Substitutions at the interface of an antibody Fv designed against the Death-on-curing protein

The target was the bacterial Death-on-curing protein: MIEPEWILPSLVETIHQEQIDEHGGLAGVRDAGLLDSALARPRQLFSFGDPDLCDLAAAYAFGLARNHPFLDGNKRTAFVVCELFLVINKASLSADDETCIKTMLALASGSMTEQAYADWLRSVTRLVP

The starting antibody Fv was: VH: QVQLQESGPGLVKPSETLSLTCTVSGFDLLYNFWHWVRQAPGKGLEWLGVIPLLRLAFYNTPFTSRLTISVDTSKNQFSLKLSSVTAADTAVYYCARGLQMLLLHWGQGTLVTVSS VL: EIVLTQSPDFQSVTPKEKVTITCRASQSVGSHLHWYQQKPDQSPKLLIKHASTLESGIPSRFSGSGSGTDFTLTINSLEAEDAATYYCQQGHEVQVTFGQGTKLEIK

Co-folded model of the target and the binder:
């Protein structure tokens, strides 16, 4: 595949701040190393695997939701970053809010694997012409 | 073919609200970053803000209290409102399409003069 | 705020000569440094993206180099139509900033 547009790390932190402002919780990075690791995960998958856009979006979601790099709002930030990655690479996620919440909770708790999350994204995402 | 076209009043009185609209053709608003930039006469470029998704706008810090960027998807337009203007807000205003914070396509610009 | 300082502010140049414009960032911007050309009474036009990638439709006499804090825009064999003001811009942070501009004139 052609190398996708990667999300700016500063944009991830800005998104996090906006999620805290809107929904509450503690602002700030809990662990900068875990944030760096989360944001490196999709690039590593691209370099050493054979991913599609949904695999890469799921890697963003997994890294942020499971590494827990922020004090609060990691799940909300993970979903917004995941969706944004798809959008900037001309893909559209079409699923209701309840399903998006349930799958993110499952990913974060470990009851849904990264691969299963990628498969779910693939079932609800289409490329935009 | 991408086209961006700024429109709005060319003259605004001090203390009033400057209001501009950018009409976009060739692209869906939802899949892009939409920026506003201005340039005072004889001066350099000043970034004002961006709206990357509906209702999620980020502003240049000095403008956070005065600036609103919004979208109207039914018209494929995004808009700028700058309140409490002074002569210092006289500039050519540009709208631009971005890939995140890279400004790919620019409108032709519209001069707004703030004067009594 | 990331400050971008261009050098020189102004240069008068003979056609067919090589021109070098520099941009120095107050802190690292990685490769998120972009170059724009603005001719009189026109909108800015993207020339170079991500420090070194030439935008489609831009003549090959333009090139960019650098990373981190020090960047260079080069015009090999300047043409008369290249008389313009050139700006660098960082997109490393959401708070976008531009350099002050470099005006090129033809002798």

The site comprised a helical stretch bearing Ser10, Leu11, Thr14, Ile15 and Glu18, another bearing Val80, Glu83, Leu84, Val87 and Ile88, the loop residues Glu5 to Leu8, Lys90 and Val128, and Ser92 in a strand. Target residues carry no prefix, while H: and L: mark the antibody's heavy and light chains, each numbered sequentially. All structures and binding outcomes were predicted by computer, not measured.

The first variant, H:F33M/H:L53F/H:F58S, had weaker predicted binding than the starting design, which remained the reference, the best design so far. In CDR-H1, H:Phe33 had bridged Leu11, Leu84 and Ile88, whereas methionine reached only Leu11. In CDR-H2, H:Phe53 kept Leu84 and added Val87, while H:Ser58 exchanged ring packing against Leu11, Thr14 and Glu18 for a hydrogen bond to Glu18. Poorer hydrophobic coverage may have outweighed the gains, although no single substitution could be blamed.

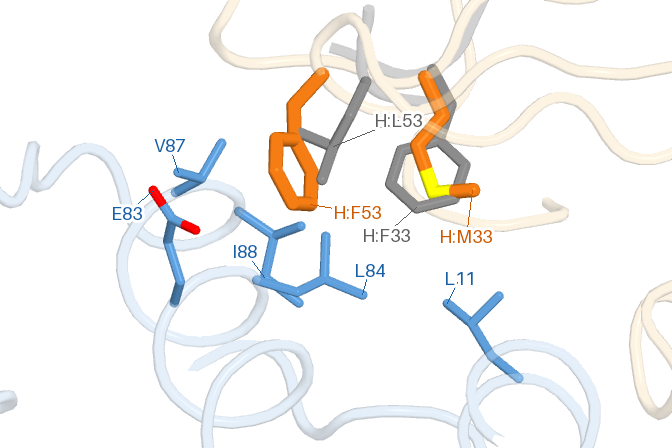
H:L53F and H:F33M, with old side chains in gray, new ones in orange, and target residues Leu11, Glu83, Leu84, Val87 and Ile88 in blue. These views use one predicted model apiece and draw its polar contacts as dashes; the text follows the consensus of the predictions, so the two can differ.

H:Y31T/L:H92D/L:E93D was predicted to be advantageous and became the reference. H:Tyr31 had rested against Val87, Ser92 and Val128 and hydrogen-bonded to Ser92; of these partners, the smaller threonine retained Val128. In CDR-L3, L:Asp92 preserved a backbone hydrogen bond to Ser10, and L:Asp93, like the glutamate before it, only grazed that serine. These contacts did not explain the gain.

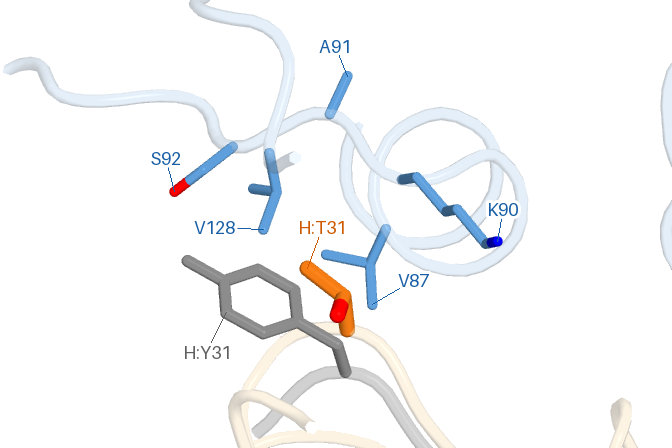
H:Y31T beside Val87, Lys90, Ala91, Ser92 and Val128.

H:L30F left predicted binding about the same and was not retained. Leucine and phenylalanine alike made only glancing contact with Val87, suggesting that the ring found little to cover from this part of CDR-H1. Elsewhere, H:Gln100 gained packing against Leu11 and L:Val94 lost it against Thr14.

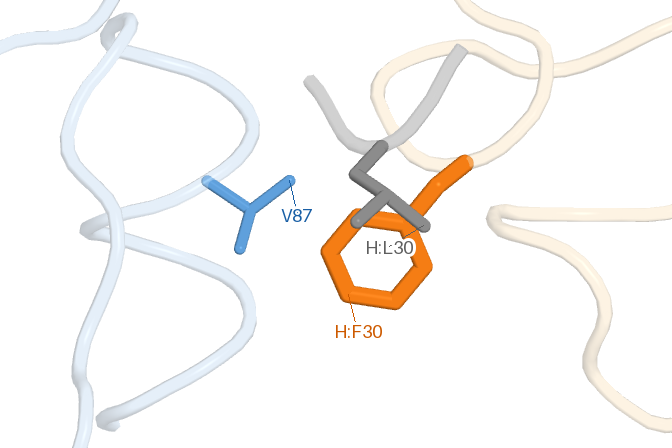
H:L30F shown with Val87.

H:L30V was predicted to be tolerated, and the reference was unchanged. The shorter valine had no stable target contact. H:Arg55 gained Val80, H:Gln100 gained Leu11 and H:Leu56 formed a backbone hydrogen bond to Glu18, while H:Thr31 lost Val128 and L:Val94 lost Thr14. Since both larger and smaller hydrophobic residues were accepted, H:Leu30 appeared peripheral in this background.

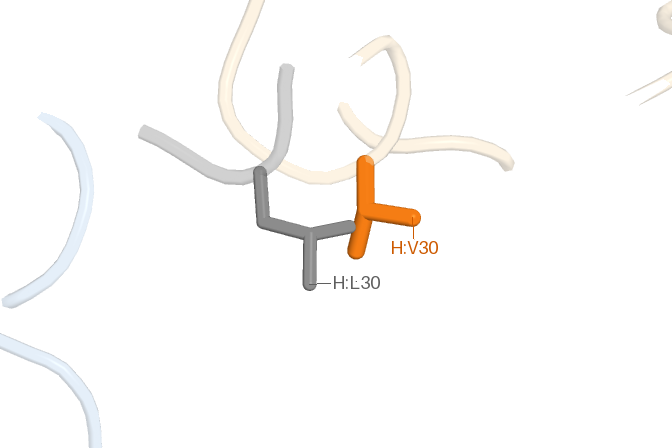
H:L30V, with no target residue near enough to be drawn.

H:F58I/L:D93E was about as likely to bind as the reference, by the model, and was set aside. The H:Phe58 ring had spanned Leu11, Thr14, Ile15 and Glu18 along one helix face, but isoleucine met only Thr14. L:Glu93 stayed at the edge of Ser10. The narrower coverage had little apparent cost, so the aromatic ring seemed dispensable here, at least when replaced by another hydrophobic group.

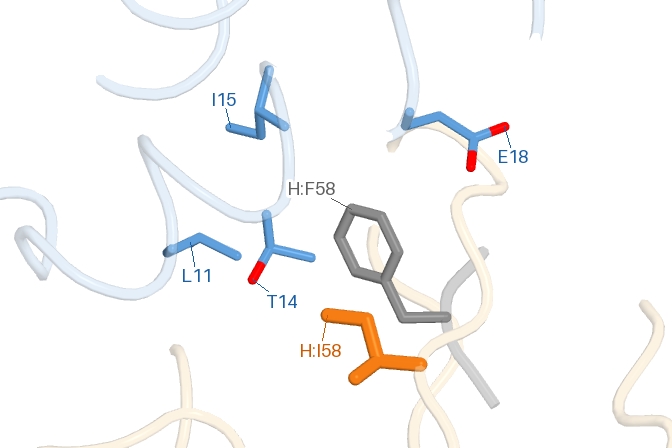
H:F58I alongside Leu11, Thr14, Ile15 and Glu18.

With H:D28N/H:F33L, predicted binding was stronger, and both substitutions were carried forward. Neutral H:Asn28 settled against Val128, which the aspartate had only brushed. H:Leu33 gave up the ring's packing against Leu11, Leu84 and Ile88, merely skimming the latter two. H:Leu53 gained Glu83, H:Gln100 gained Leu11, and L:Asp93 took over from the L:Asp92 backbone in bonding to Ser10. Removing a charge beside valine may have helped, or the smaller leucine may have let its neighbors seat better; the effects were not separated.

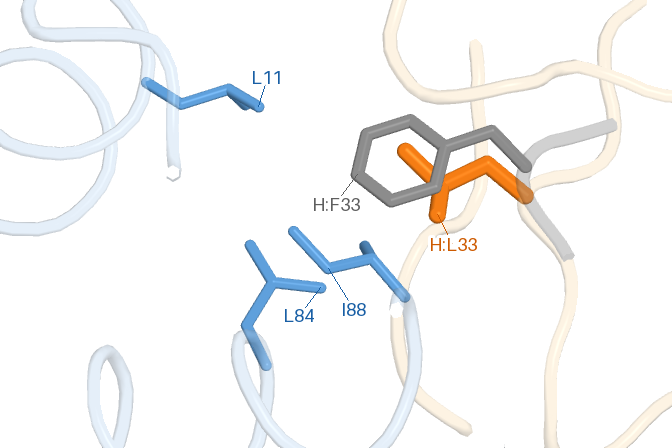
H:F33L with Leu11, Leu84 and Ile88.

H:T31Y/L:V94I was predicted to be severely damaging and was discarded. Tyrosine regained the Ser92 hydrogen bond and kept Val128, but lost the threonine's contact with Lys90. L:Val94 had fitted against Ser10, Leu11 and Thr14, with a backbone hydrogen bond to Ser10, whereas isoleucine held only Thr14. H:Leu53 also lost Leu84 and Val87, and H:Phe58 lost Leu11, suggesting that the added bulk disturbed the fit on both helices.

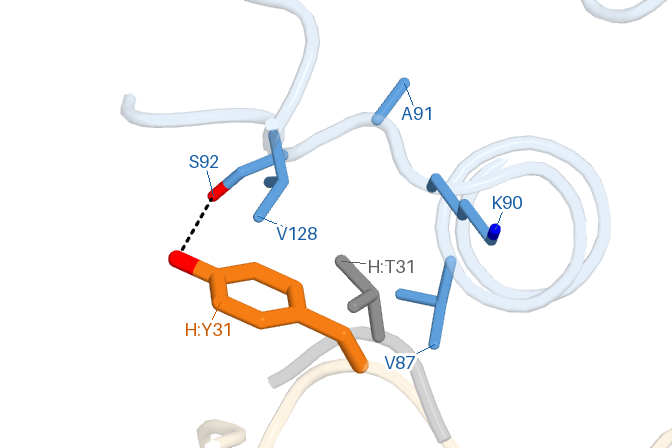
H:T31Y near Val87, Lys90, Ala91, Ser92 and Val128.

L:G91A/L:V94I gave much weaker predicted binding, so the reference stood. L:Ala91, like glycine, scarcely reached Leu8. L:Ile94 retained Leu11 and Thr14 but lost both packing and hydrogen bonding with Ser10. H:Phe58 and H:Gln100 parted from Leu11, and H:Met101 from Leu8. Isoleucine, common to two large losses, may have been too bulky for this position, although it was never tested alone.

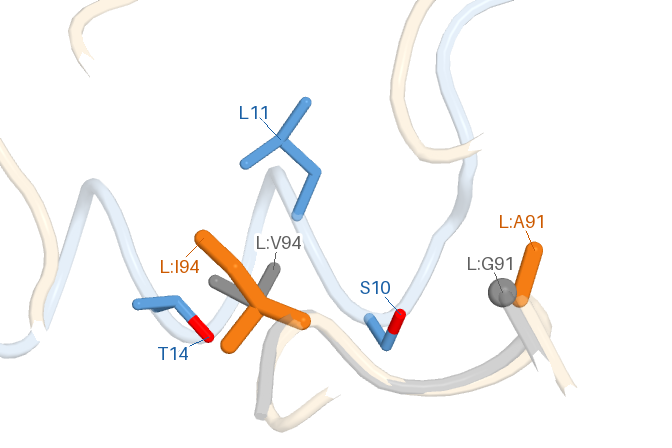
L:V94I and L:G91A with Ser10, Leu11 and Thr14.

H:T31Y alone was less likely to bind, by the model, and was rejected. Tyrosine kept Val128 but lost Lys90 and formed no bond to Ser92, while H:Leu53 lost Glu83 and H:Leu99 lost Glu5. The compact threonine apparently suited this background better. The penalty was smaller than for H:T31Y/L:V94I, further implicating the isoleucine.

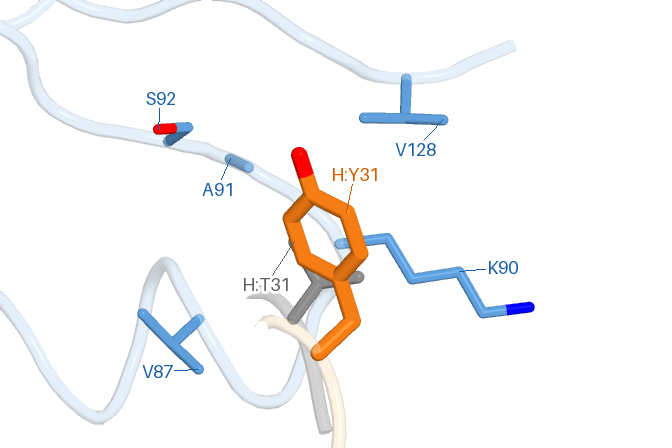
H:T31Y with Val87, Lys90, Ala91, Ser92 and Val128.

For H:L99I/L:D93S/L:V94P, predicted binding was far weaker, and none of the substitutions was kept. H:Ile99 still met Glu5, but L:Ser93 lost the aspartate's hydrogen bond to Ser10. L:Pro94 preserved the valine's packing partners without its backbone bond to Ser10, consistent with proline lacking an amide hydrogen. In CDR-H3, H:Gln100 gained a bond to Glu5 but lost Ile7 and Leu11, and H:Met101 lost Leu8. Disrupted bonding around Ser10 plausibly contributed, despite a restored backbone bond from L:Asp92.

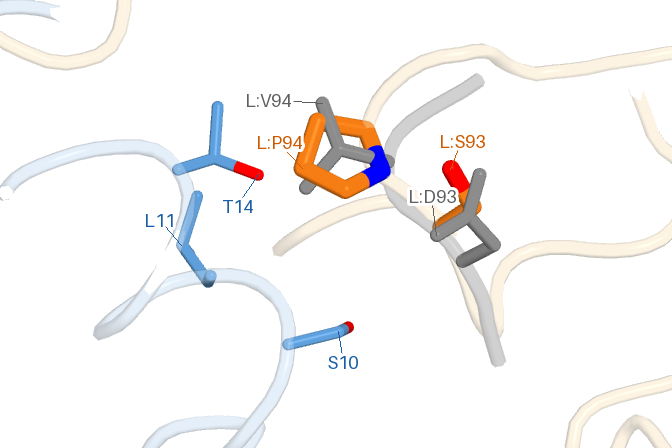
L:V94P and L:D93S beside Ser10, Leu11 and Thr14.

H:N32D/H:L56V was much less likely to bind, by the model, and was dropped. H:Asp32 remained marginal to Val87 and just reached Lys90, while H:Val56 kept the leucine's contact with Glu18. These local changes hardly explained the result. The new charge or the branched valine may have shifted the loops, since H:Leu53 lost Glu83, H:Leu99 lost Glu5 and H:Gln100 lost Leu11.

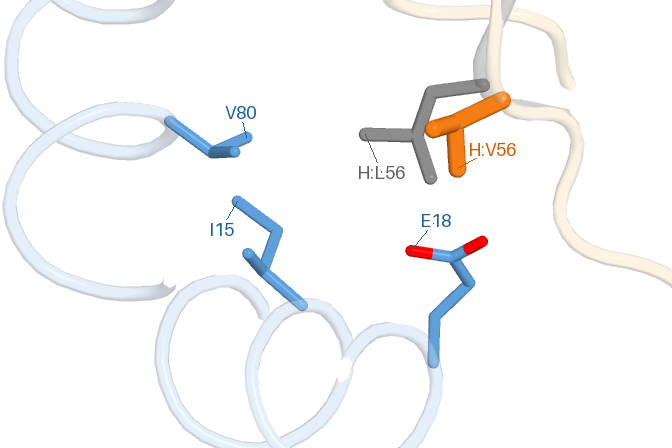
H:L56V with Ile15, Glu18 and Val80.

L:D92H was predicted to be tolerated without benefit, and aspartate was retained. Neither residue did more than brush Ser10, and the loss of contacts from H:Leu99 to Glu5 and H:Gln100 to Ile7 carried no evident penalty. A negative charge at this position therefore seemed unnecessary.

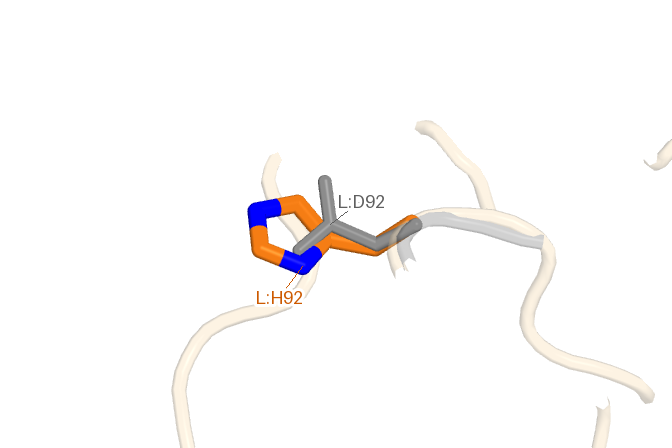
L:D92H, with no target residue within drawing distance.

H:P52L strengthened predicted binding and gave a new reference. Proline had lightly touched Leu84 and Val87, and leucine made similarly slight contact with Leu11 and Leu84. The clearer changes lay elsewhere: H:Arg55 formed a salt bridge with Glu83, H:Leu30 packed against Val87 and H:Gln100 hydrogen-bonded to Glu5, although H:Thr31 lost Lys90. Releasing the proline's backbone constraint may have allowed CDR-H2 to sit more favorably.

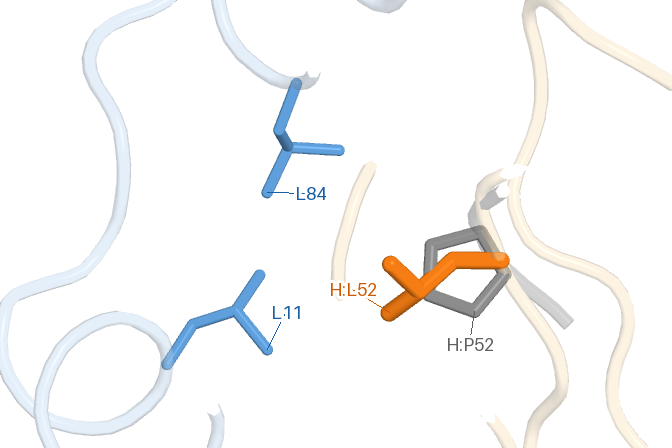
H:P52L near Leu11 and Leu84.

H:N28D/H:T31Y/L:D93E left predicted binding essentially unchanged and was not adopted. H:Asp28 lost Val128, and L:Glu93 lost the hydrogen bond to Ser10 as the L:Asp92 backbone regained one. H:Tyr31 spread across Val87, Lys90, Ala91, Ser92 and Val128 and bonded to Ser92. This broader footprint may have offset the losses, suggesting that the earlier tyrosine penalty depended on its surroundings.

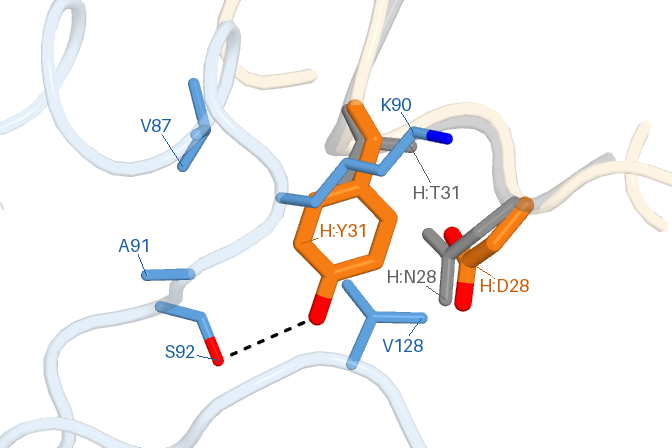
H:T31Y and H:N28D with Val87, Lys90, Ala91, Ser92 and Val128.

H:L53N/L:H32I/L:D92S was predicted to be highly damaging. H:Leu53 had lain against Glu83, Leu84 and Val87, whereas polar asparagine only skirted Glu83 and Val87. In CDR-L1, L:Ile32 largely lost the histidine's contact with Leu8. L:Ser92 made a backbone bond to Ser10, but L:Asp93 lost its own bond there. Uncovering two hydrophobic patches was a likely cause, with their shares unresolved.

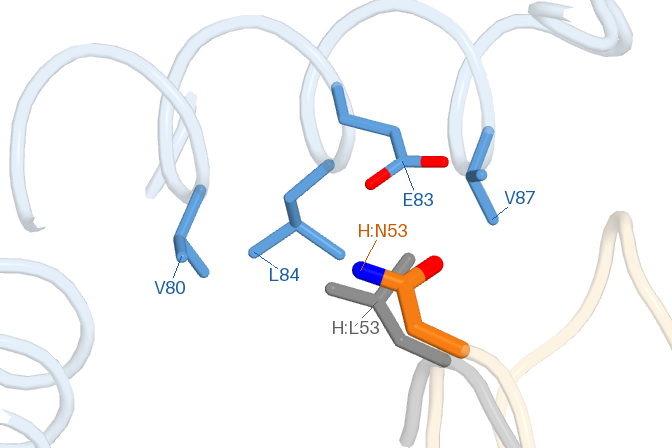
H:L53N beside Val80, Glu83, Leu84 and Val87.

The best design overall carried H:D28N/H:Y31T/H:F33L/H:P52L/L:H92D/L:E93D, with a confidently modelled interface and far stronger predicted binding than the start.

Its sequence was: VH: QVQLQESGPGLVKPSETLSLTCTVSGFNLLTNLWHWVRQAPGKGLEWLGVILLLRLAFYNTPFTSRLTISVDTSKNQFSLKLSSVTAADTAVYYCARGLQMLLLHWGQGTLVTVSS VL: EIVLTQSPDFQSVTPKEKVTITCRASQSVGSHLHWYQQKPDQSPKLLIKHASTLESGIPSRFSGSGSGTDFTLTINSLEAEDAATYYCQQGDDVQVTFGQGTKLEIK

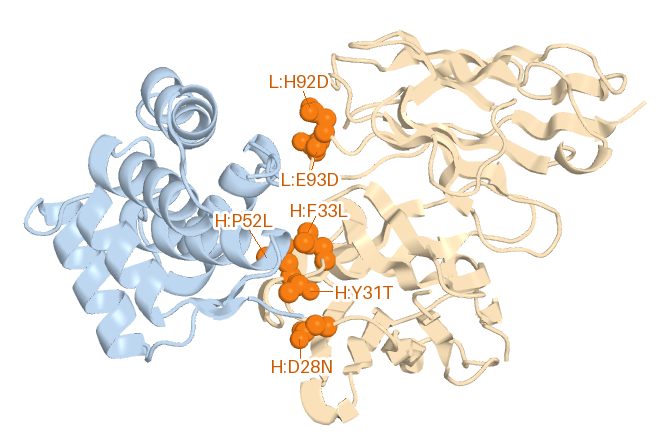
The final complex, with the target in pale blue, the antibody in pale orange and side chains that differ from the start as orange spheres.

The predictions favored hydrophobic coverage of both helices, bordered by polar contacts. H:Leu53 covered Leu84 and Val87 beside the salt bridge from H:Arg55 to Glu83, which appeared when leucine replaced H:Pro52. H:Leu56 and H:Phe58 lay along the other helix, although isoleucine was tolerated in place of the latter. H:Gln100 hydrogen-bonded to Glu5 and the backbone of Trp6 and Leu8, while H:Met101 and L:His32 covered Leu8. Ser10 was best served by L:Asp93 and a compact L:Val94 able to bond through its backbone, and Val128 by the small, neutral H:Asn28 and H:Thr31.

Tyrosine in place of H:Thr31 offered no predicted advantage and was harmful in one background. On the less direct evidence of combined substitutions, the predictions also disfavored isoleucine or proline in place of L:Val94, small polar replacements for H:Leu53 or H:Phe58, loss of the L:His32 ring, and the pair H:N32D/H:L56V.